The binder covers a mixed surface on its target, a rhodanese domain-containing protein from Alphaproteobacteria. Helices present nonpolar side chains among charged ones, and a neighboring loop adds a proline and a tyrosine. Across this surface lies a minibinder of 76 residues, folded into two helices.

Target sequence: MSARSVPASQTIAAGVKAMPILQHVSDLVIMARKQFEQVRVHEAAAMRERGEARLIDIRDKQELKDVGTLPLAYHVSRAMLEFWADPQSPYHNIVFNTDHKLIPFCASGMRSTLPAITFVDMGMTNMIEMEGGFTEWEKQGLLVEYLECGRPAGTAS

Starting binder: SKERRRMLQFLKDLLQELYEIMKEFKKLFEEKMQELKEKGKLSPEAEATMLAMKAALEAKFARQEAAIKARIAELQ

Structure prediction before any mutation:
Amino acid sequence: MSARSVPASQTIAAGVKAMPILQHVSDLVIMARKQFEQVRVHEAAAMRERGEARLIDIRDKQELKDVGTLPLAYHVSRAMLEFWADPQSPYHNIVFNTDHKLIPFCASGMRSTLPAITFVDMGMTNMIEMEGGFTEWEKQGLLVEYLECGRPAGTAS
Amino acid sequence: SKERRRMLQFLKDLLQELYEIMKEFKKLFEEKMQELKEKGKLSPEAEATMLAMKAALEAKFARQEAAIKARIAELQ
């Protein structure tokens, strides 16, 4: 029970027990940040090359068209994550059926964004944050690929 | 204080992110439903599942919006 400046020590009606947990969005973000191991962009690239991780671009499709994406990354829009990840979804994507690490990334670090909460809510424990996201990848001079007509990123081998 | 202002800015940015996600979701959900329909994969069961997931996700968006706005109001 939060201590607000109220004459009685509690603001909840005397006949109703307080809910045991009040969760603020900021608390959820902090909790999600603690779930994510972090790697630098060169390490993420090496993990992908060794087959230990899958890169998942969760940005809007227009961003991929405008500035490109990472080699062999799957594209899964952040707005549809639950539909792709949930095994009971008619739109479930097998990219999420793996013991390997998943490295979702956006324009910058992902730990402070709503997608991090979504992954935690779904109980996914194999997620890694790539520090600095796409921006840091570019800054470090790593290879960027543009989507070619007729070949979606999520179907590349 | 600096901490309060940083948290307030973080929350405002988070709320904006939520609105962008909601807008993207509305567009993408319709596109995916149409795609399933065109591919002959929108059985009554698949449609019911997609609609149930949509409703659950929209309820989640509403809870997140309310929580973020409430926190912003507390800090202002």

All structures here, and all judgments of whether a mutation strengthens, weakens or maintains binding, are computed rather than measured. Each mutant is built on and compared with the baseline, the best design so far. Target residues are marked as such; all others belong to the binder.

## Mutant 1: position 28

Q: What does p.Leu28His do in helix 1?

A: It ranks worse, so the starting design remains the baseline. Leu28 rests against target Met80. Histidine keeps that contact and adds a hydrogen bond to target Asp60, but Lys32 loses target Met80 and Glu35 loses target Tyr91. The rigid ring may unsettle its neighbors more than the new bond can repay.

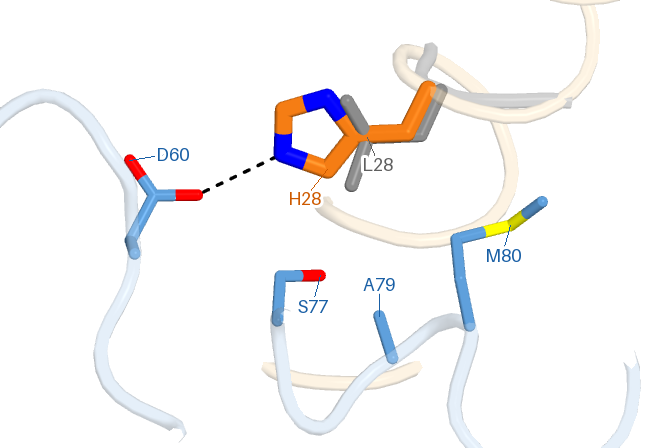
The p.Leu28His site, with the old side chain gray, the new one orange, and target Asp60, Ser77, Ala79 and Met80 blue. These views use one predicted model apiece and draw its polar contacts as dashes; a bond that most other predictions lack is treated as absent in the text.

## Mutant 2: position 13

Q: Does lengthening an acid in helix 1 with p.Asp13Glu matter?

A: Predicted affinity is about the same. Neither side chain makes a lasting contact with the target, which probably explains why the extra length matters little.

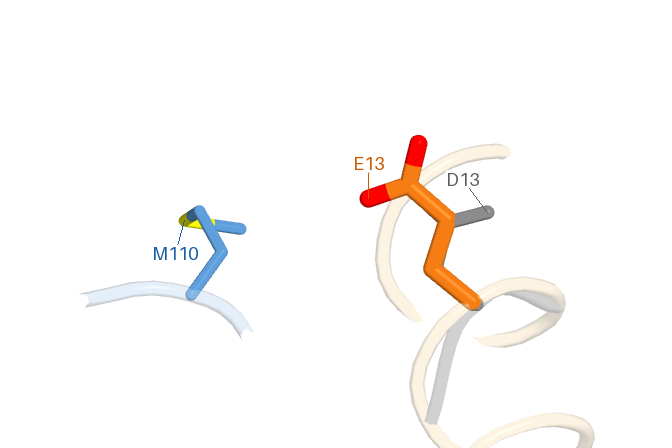
An overlay of p.Asp13Glu near target Met110.

## Mutant 3: position 6

Q: How does p.Arg6Lys, early in helix 1, fare?

A: The predicted effect is neutral. The positive charge is conserved, and neither residue settles against the target.

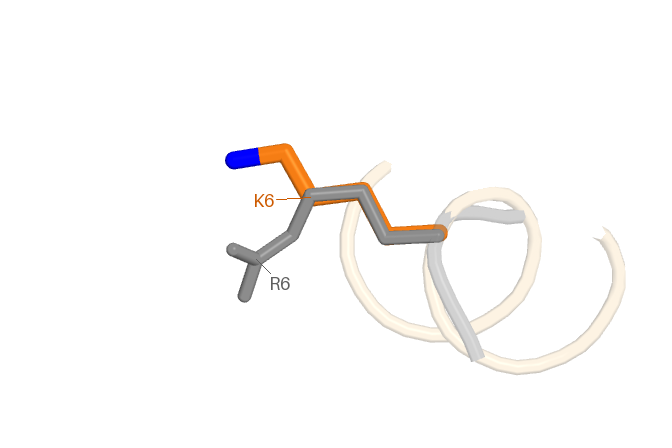
The p.Arg6Lys site, with no target residue near enough to show.

## Mutant 4: position 57

Q: What happens when p.Leu57Lys puts a charge into helix 2?

A: Predicted affinity is higher, and this mutant becomes the baseline. Leucine only grazes target Ala79, Glu82 and Phe83. Lysine lies along target Glu82, forms a salt bridge with it and hydrogen-bonds to the backbone of target Ala79. Its long stem and charged tip probably suit polar groups that leucine cannot satisfy.

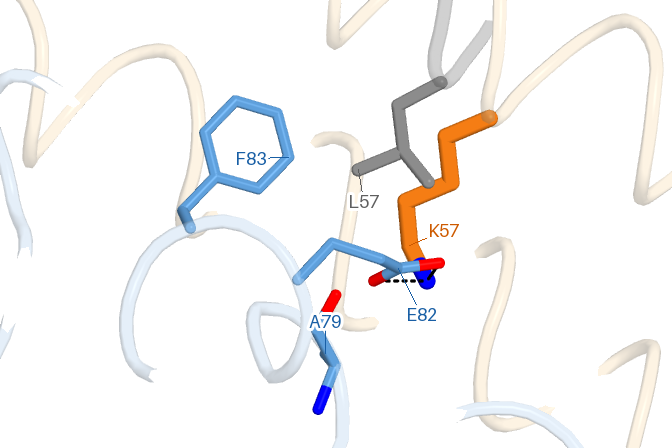
The p.Leu57Lys mutation beside target Ala79, Glu82 and Phe83.

## Mutant 5: positions 32 and 49

Q: What comes of p.Lys32Ala + p.Thr49Ile, one in each helix?

A: The pair is computed to be favorable, and both mutations enter the baseline. Lys32 touches target Met80 and Tyr91 and hydrogen-bonds to the latter; alanine keeps only the packing against that tyrosine. Isoleucine, like threonine, sits against target Pro90. Less polar side chains may suit the rings of this loop, but neither mutation is tested alone, so the credit cannot be divided.

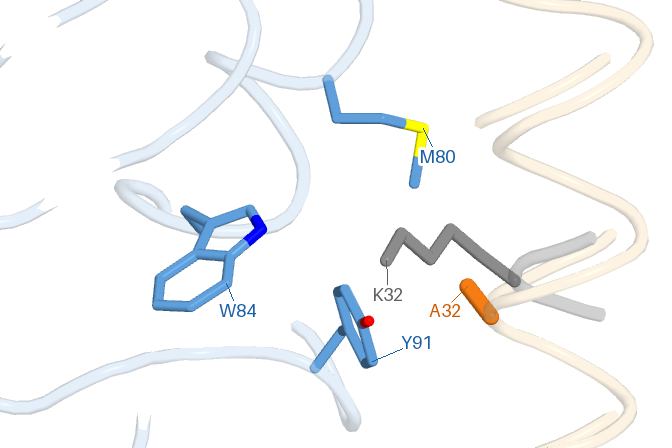
The p.Lys32Ala mutation with target Met80, Trp84 and Tyr91.

## Mutant 6: positions 50 and 71

Q: How does helix 2 respond to p.Met50Phe + p.Arg71Met?

A: The mutant ranks level with the baseline and is not kept. Phenylalanine meets target Phe83, Pro90 and Tyr91 just as methionine does. Met71 reaches target Val25, whereas arginine has no stable partner. Meanwhile, Glu17 loses its salt bridge to target Arg111.

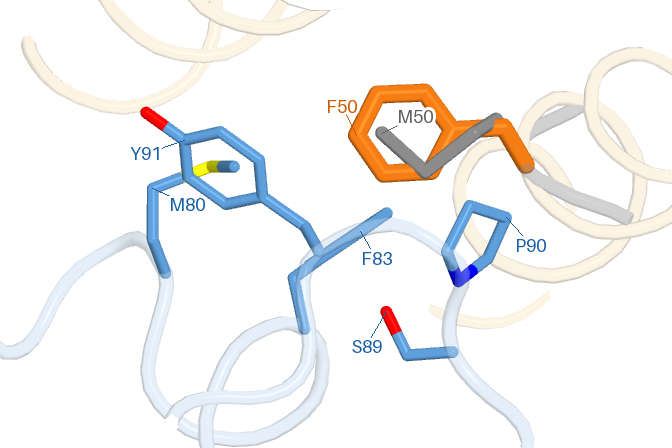
The p.Met50Phe mutation among target Met80, Phe83, Ser89, Pro90 and Tyr91.

## Mutant 7: position 50

Q: What does p.Met50Phe do alone?

A: It is computed to be neutral, and Met50 stays. The contacts with target Phe83, Pro90 and Tyr91 again survive, suggesting that this nonpolar patch accepts either a flexible chain or an aromatic ring.

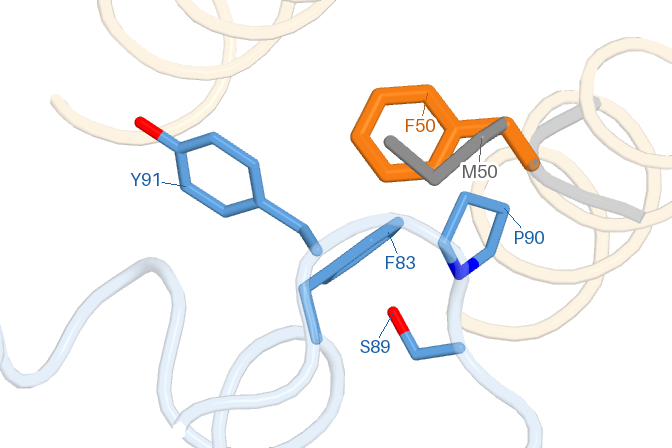
The p.Met50Phe mutation against target Phe83, Ser89, Pro90 and Tyr91.

## Mutant 8: positions 30 and 71

Q: What is the effect of p.Glu30Pro + p.Arg71Met?

A: Predicted affinity hardly moves, and neither is retained. Met71 again touches target Val25, while position 30 stays out of the interface. Proline often disrupts helices, and Glu17 loses its salt bridges to target Arg78 and Arg111, yet no net cost appears.

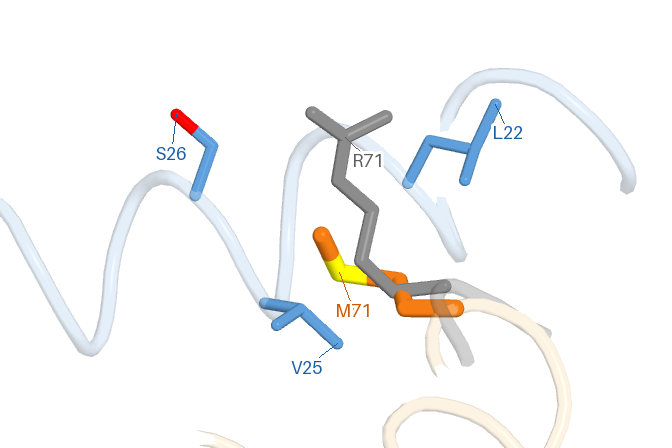
The p.Arg71Met mutation near target Leu22, Val25 and Ser26.

## Mutant 9: position 13

Q: How does p.Asp13Glu fare on the present baseline?

A: Once more, the ranking is essentially unchanged. Either acid merely brushes target Met110, and no other contact shifts.

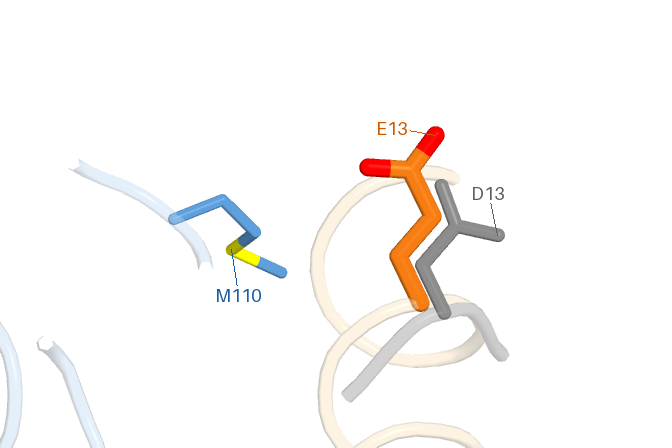
The p.Asp13Glu mutation beside target Met110.

## Mutant 10: position 71

Q: What does p.Arg71Met do by itself?

A: It is expected neither to help nor to hurt. This time methionine, like arginine, finds no consistent partner, so its earlier contact with target Val25 looks marginal.

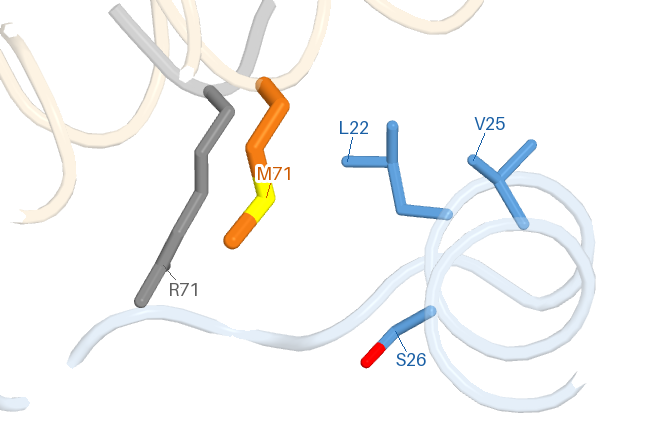
The p.Arg71Met site with target Leu22, Val25 and Ser26.

## Mutant 11: positions 28 and 55

Q: Where does p.Leu28Asn + p.Ala55Glu rank?

A: It roughly ties with the baseline, which stands. Asn28 preserves leucine's contact with target Met80 and adds a hydrogen bond to target Ser77. Position 55, in helix 2, does not engage the target with either side chain.

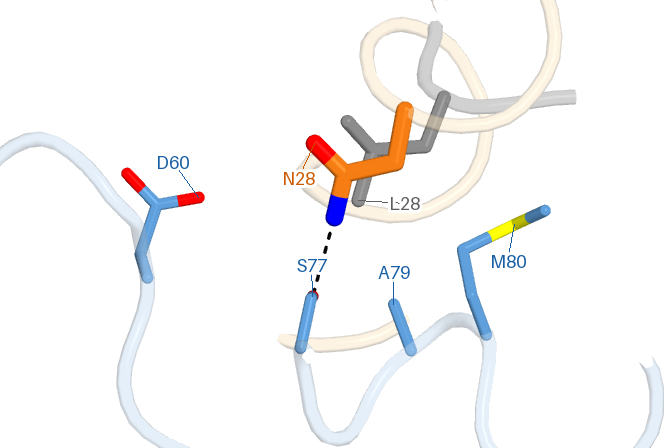
The p.Leu28Asn mutation among target Asp60, Ser77, Ala79 and Met80.

## Mutant 12: position 47

Q: Does reversing a charge in helix 2 with p.Glu47Lys matter?

A: The predicted effect is negligible. Neither residue holds on to the target, so there is no direct charge pair to make or break.

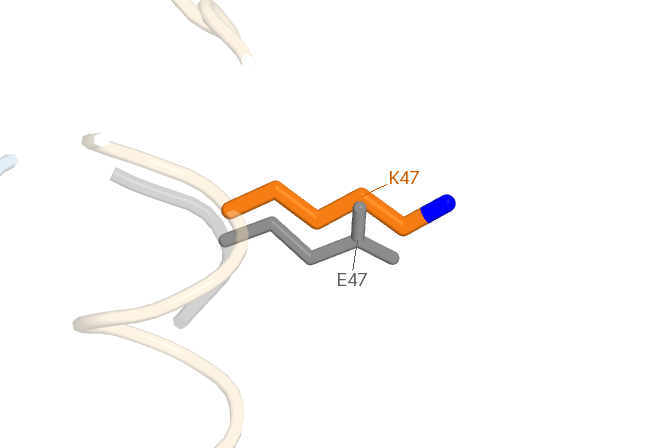
The p.Glu47Lys site, with no target residue within drawing range.

## Mutant 13: positions 25 and 35

Q: What follows from p.Phe25Tyr + p.Glu35Arg in helix 1?

A: Predicted affinity stays similar, and the baseline holds. Tyrosine covers target Ala79, Met80 and Phe83, as phenylalanine does. Arg35 only skims target Tyr91, giving up the packing and hydrogen bond of Glu35. That bond may be dispensable, although the two mutations could offset each other.

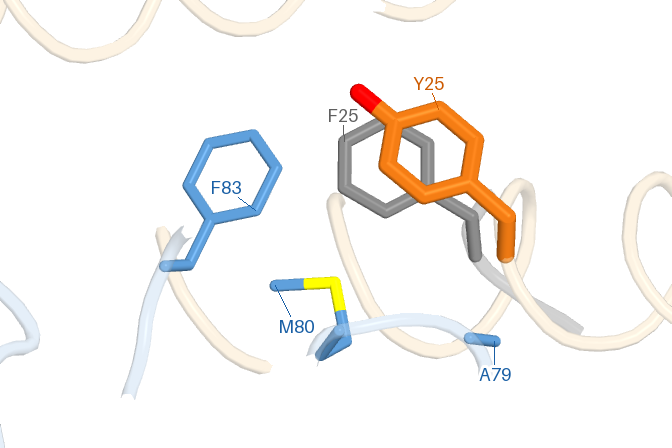
The p.Phe25Tyr mutation against target Ala79, Met80 and Phe83.

## Mutant 14: positions 24 and 49

Q: How does p.Glu24Asn + p.Ile49Phe compare?

A: The pair is computed to be neutral and is not adopted. Glu24, in helix 1, forms a salt bridge with target Arg78 but lies near the like charge of target Asp60. Asparagine exchanges both for a hydrogen bond to that aspartate, plausibly an even trade. Phe49 extends the contact with target Pro90 to target Gln88 and Ser89, without evident benefit.

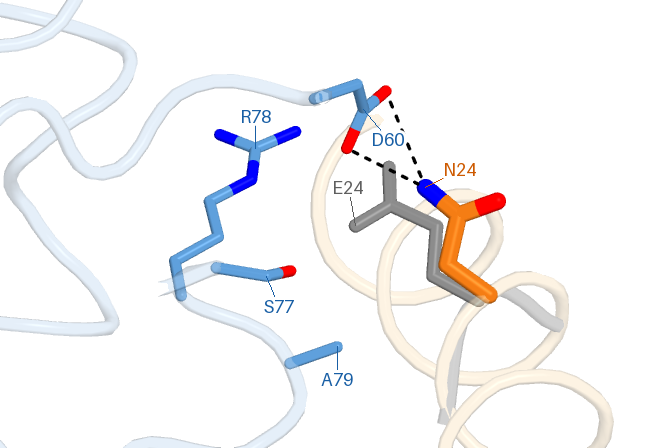
The p.Glu24Asn mutation with target Asp60, Ser77, Arg78 and Ala79.

## Mutant 15: position 28

Q: What does p.Leu28Asn do on its own?

A: It ranks alongside the baseline, and Leu28 stays. Asparagine again touches target Met80 and hydrogen-bonds to target Ser77. Since this polar residue is tolerated, the trouble with histidine is more likely its size or shape than polarity alone.

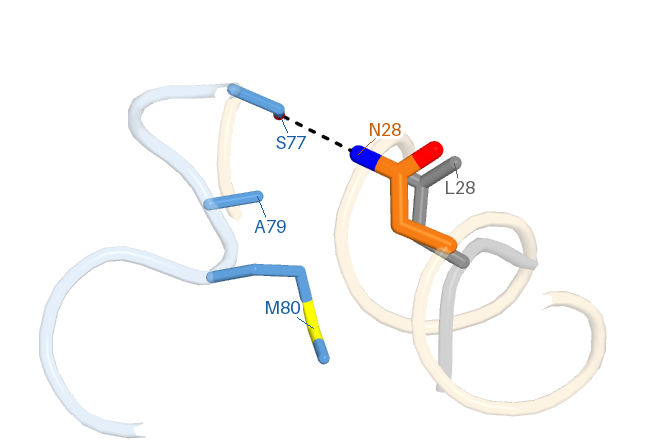
The p.Leu28Asn mutation beside target Ser77, Ala79 and Met80.

## Mutant 16: position 50

Q: What happens when p.Met50Lys puts a charge into helix 2?

A: The predicted effect is strongly negative, and the baseline keeps Met50. Methionine contacts target Phe83, Pro90 and Tyr91, but lysine retains only the tyrosine. Because phenylalanine is tolerated here, the likely cause is lost packing together with a charge in a nonpolar patch. Glu17 also loses its salt bridges, but that happens in neutral mutants too.

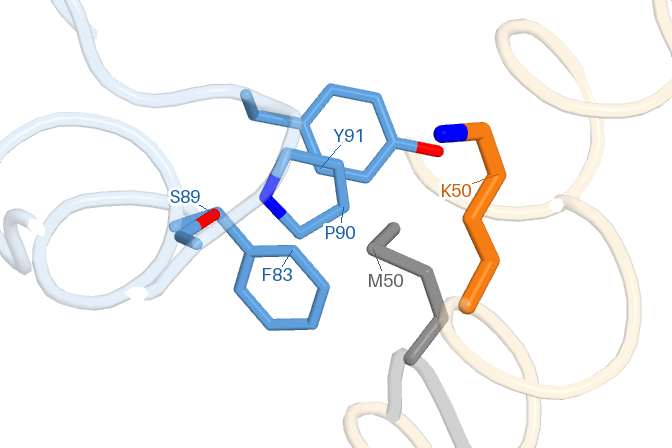
The p.Met50Lys mutation among target Phe83, Ser89, Pro90 and Tyr91.

## Mutant 17: positions 23 and 28

Q: How does helix 1 take p.Lys23Ala + p.Leu28Asn?

A: Predicted affinity is much the same, so neither is carried forward. Position 23 has no regular target partner before or after. Asn28 keeps the contact with target Met80 and repeats its hydrogen bond to target Ser77.

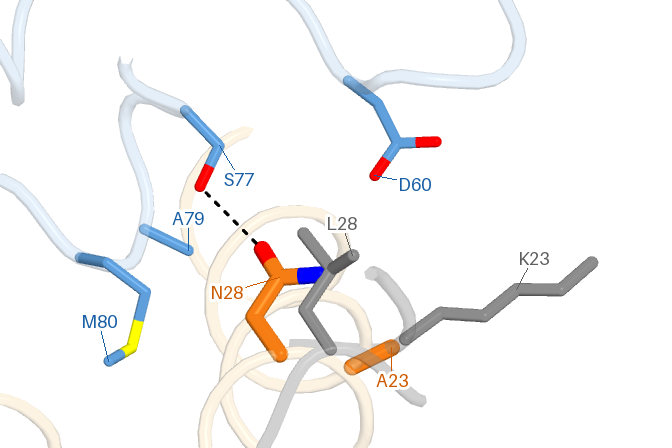
The p.Lys23Ala + p.Leu28Asn mutations with target Asp60, Ser77, Ala79 and Met80.

## What the predictions favor

The best design is mutant 5, carrying p.Lys32Ala + p.Thr49Ile + p.Leu57Lys. It ranks far better than the start, and its interface is modelled with confidence.

Its sequence: SKERRRMLQFLKDLLQELYEIMKEFKKLFEEAMQELKEKGKLSPEAEAIMLAMKAAKEAKFARQEAAIKARIAELQ

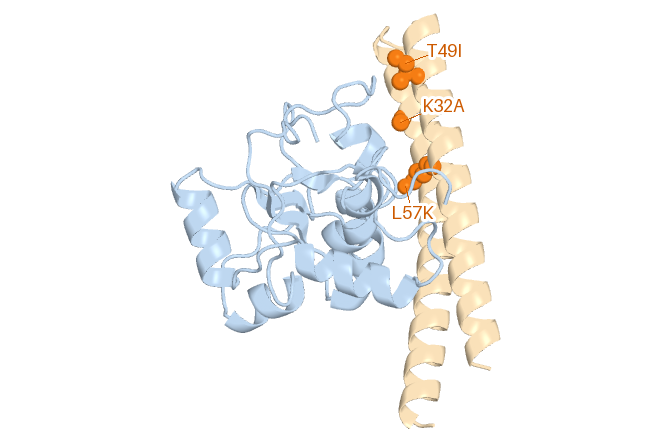
The whole complex, with the target pale blue, the binder pale orange and side chains that differ from the start as orange spheres.

The predictions favor nonpolar cover over target Met80, Phe83, Pro90 and Tyr91. Position 50 needs a sizable hydrophobic side chain, either methionine or phenylalanine. Phe25, Phe29, Leu36 and Met53 share this patch, and Ala32 with Ile49 is favored as a pair. Leu14, Leu18 and Ile21 cover target Leu114, although no mutant tests them.

Charge is favored where it has a partner. Lysine at position 57 pairs with target Glu82 and reaches the backbone of target Ala79, while the untested Lys60 bridges target Glu82 and Asp121. Glu17 and Glu24 face the target's arginines, but their salt bridges can disappear with little predicted change.

The substitutions to avoid are lysine at position 50 and histidine at position 28, where leucine or asparagine serves. Little is expected from changing peripheral positions such as 6, 13, 47 and 71.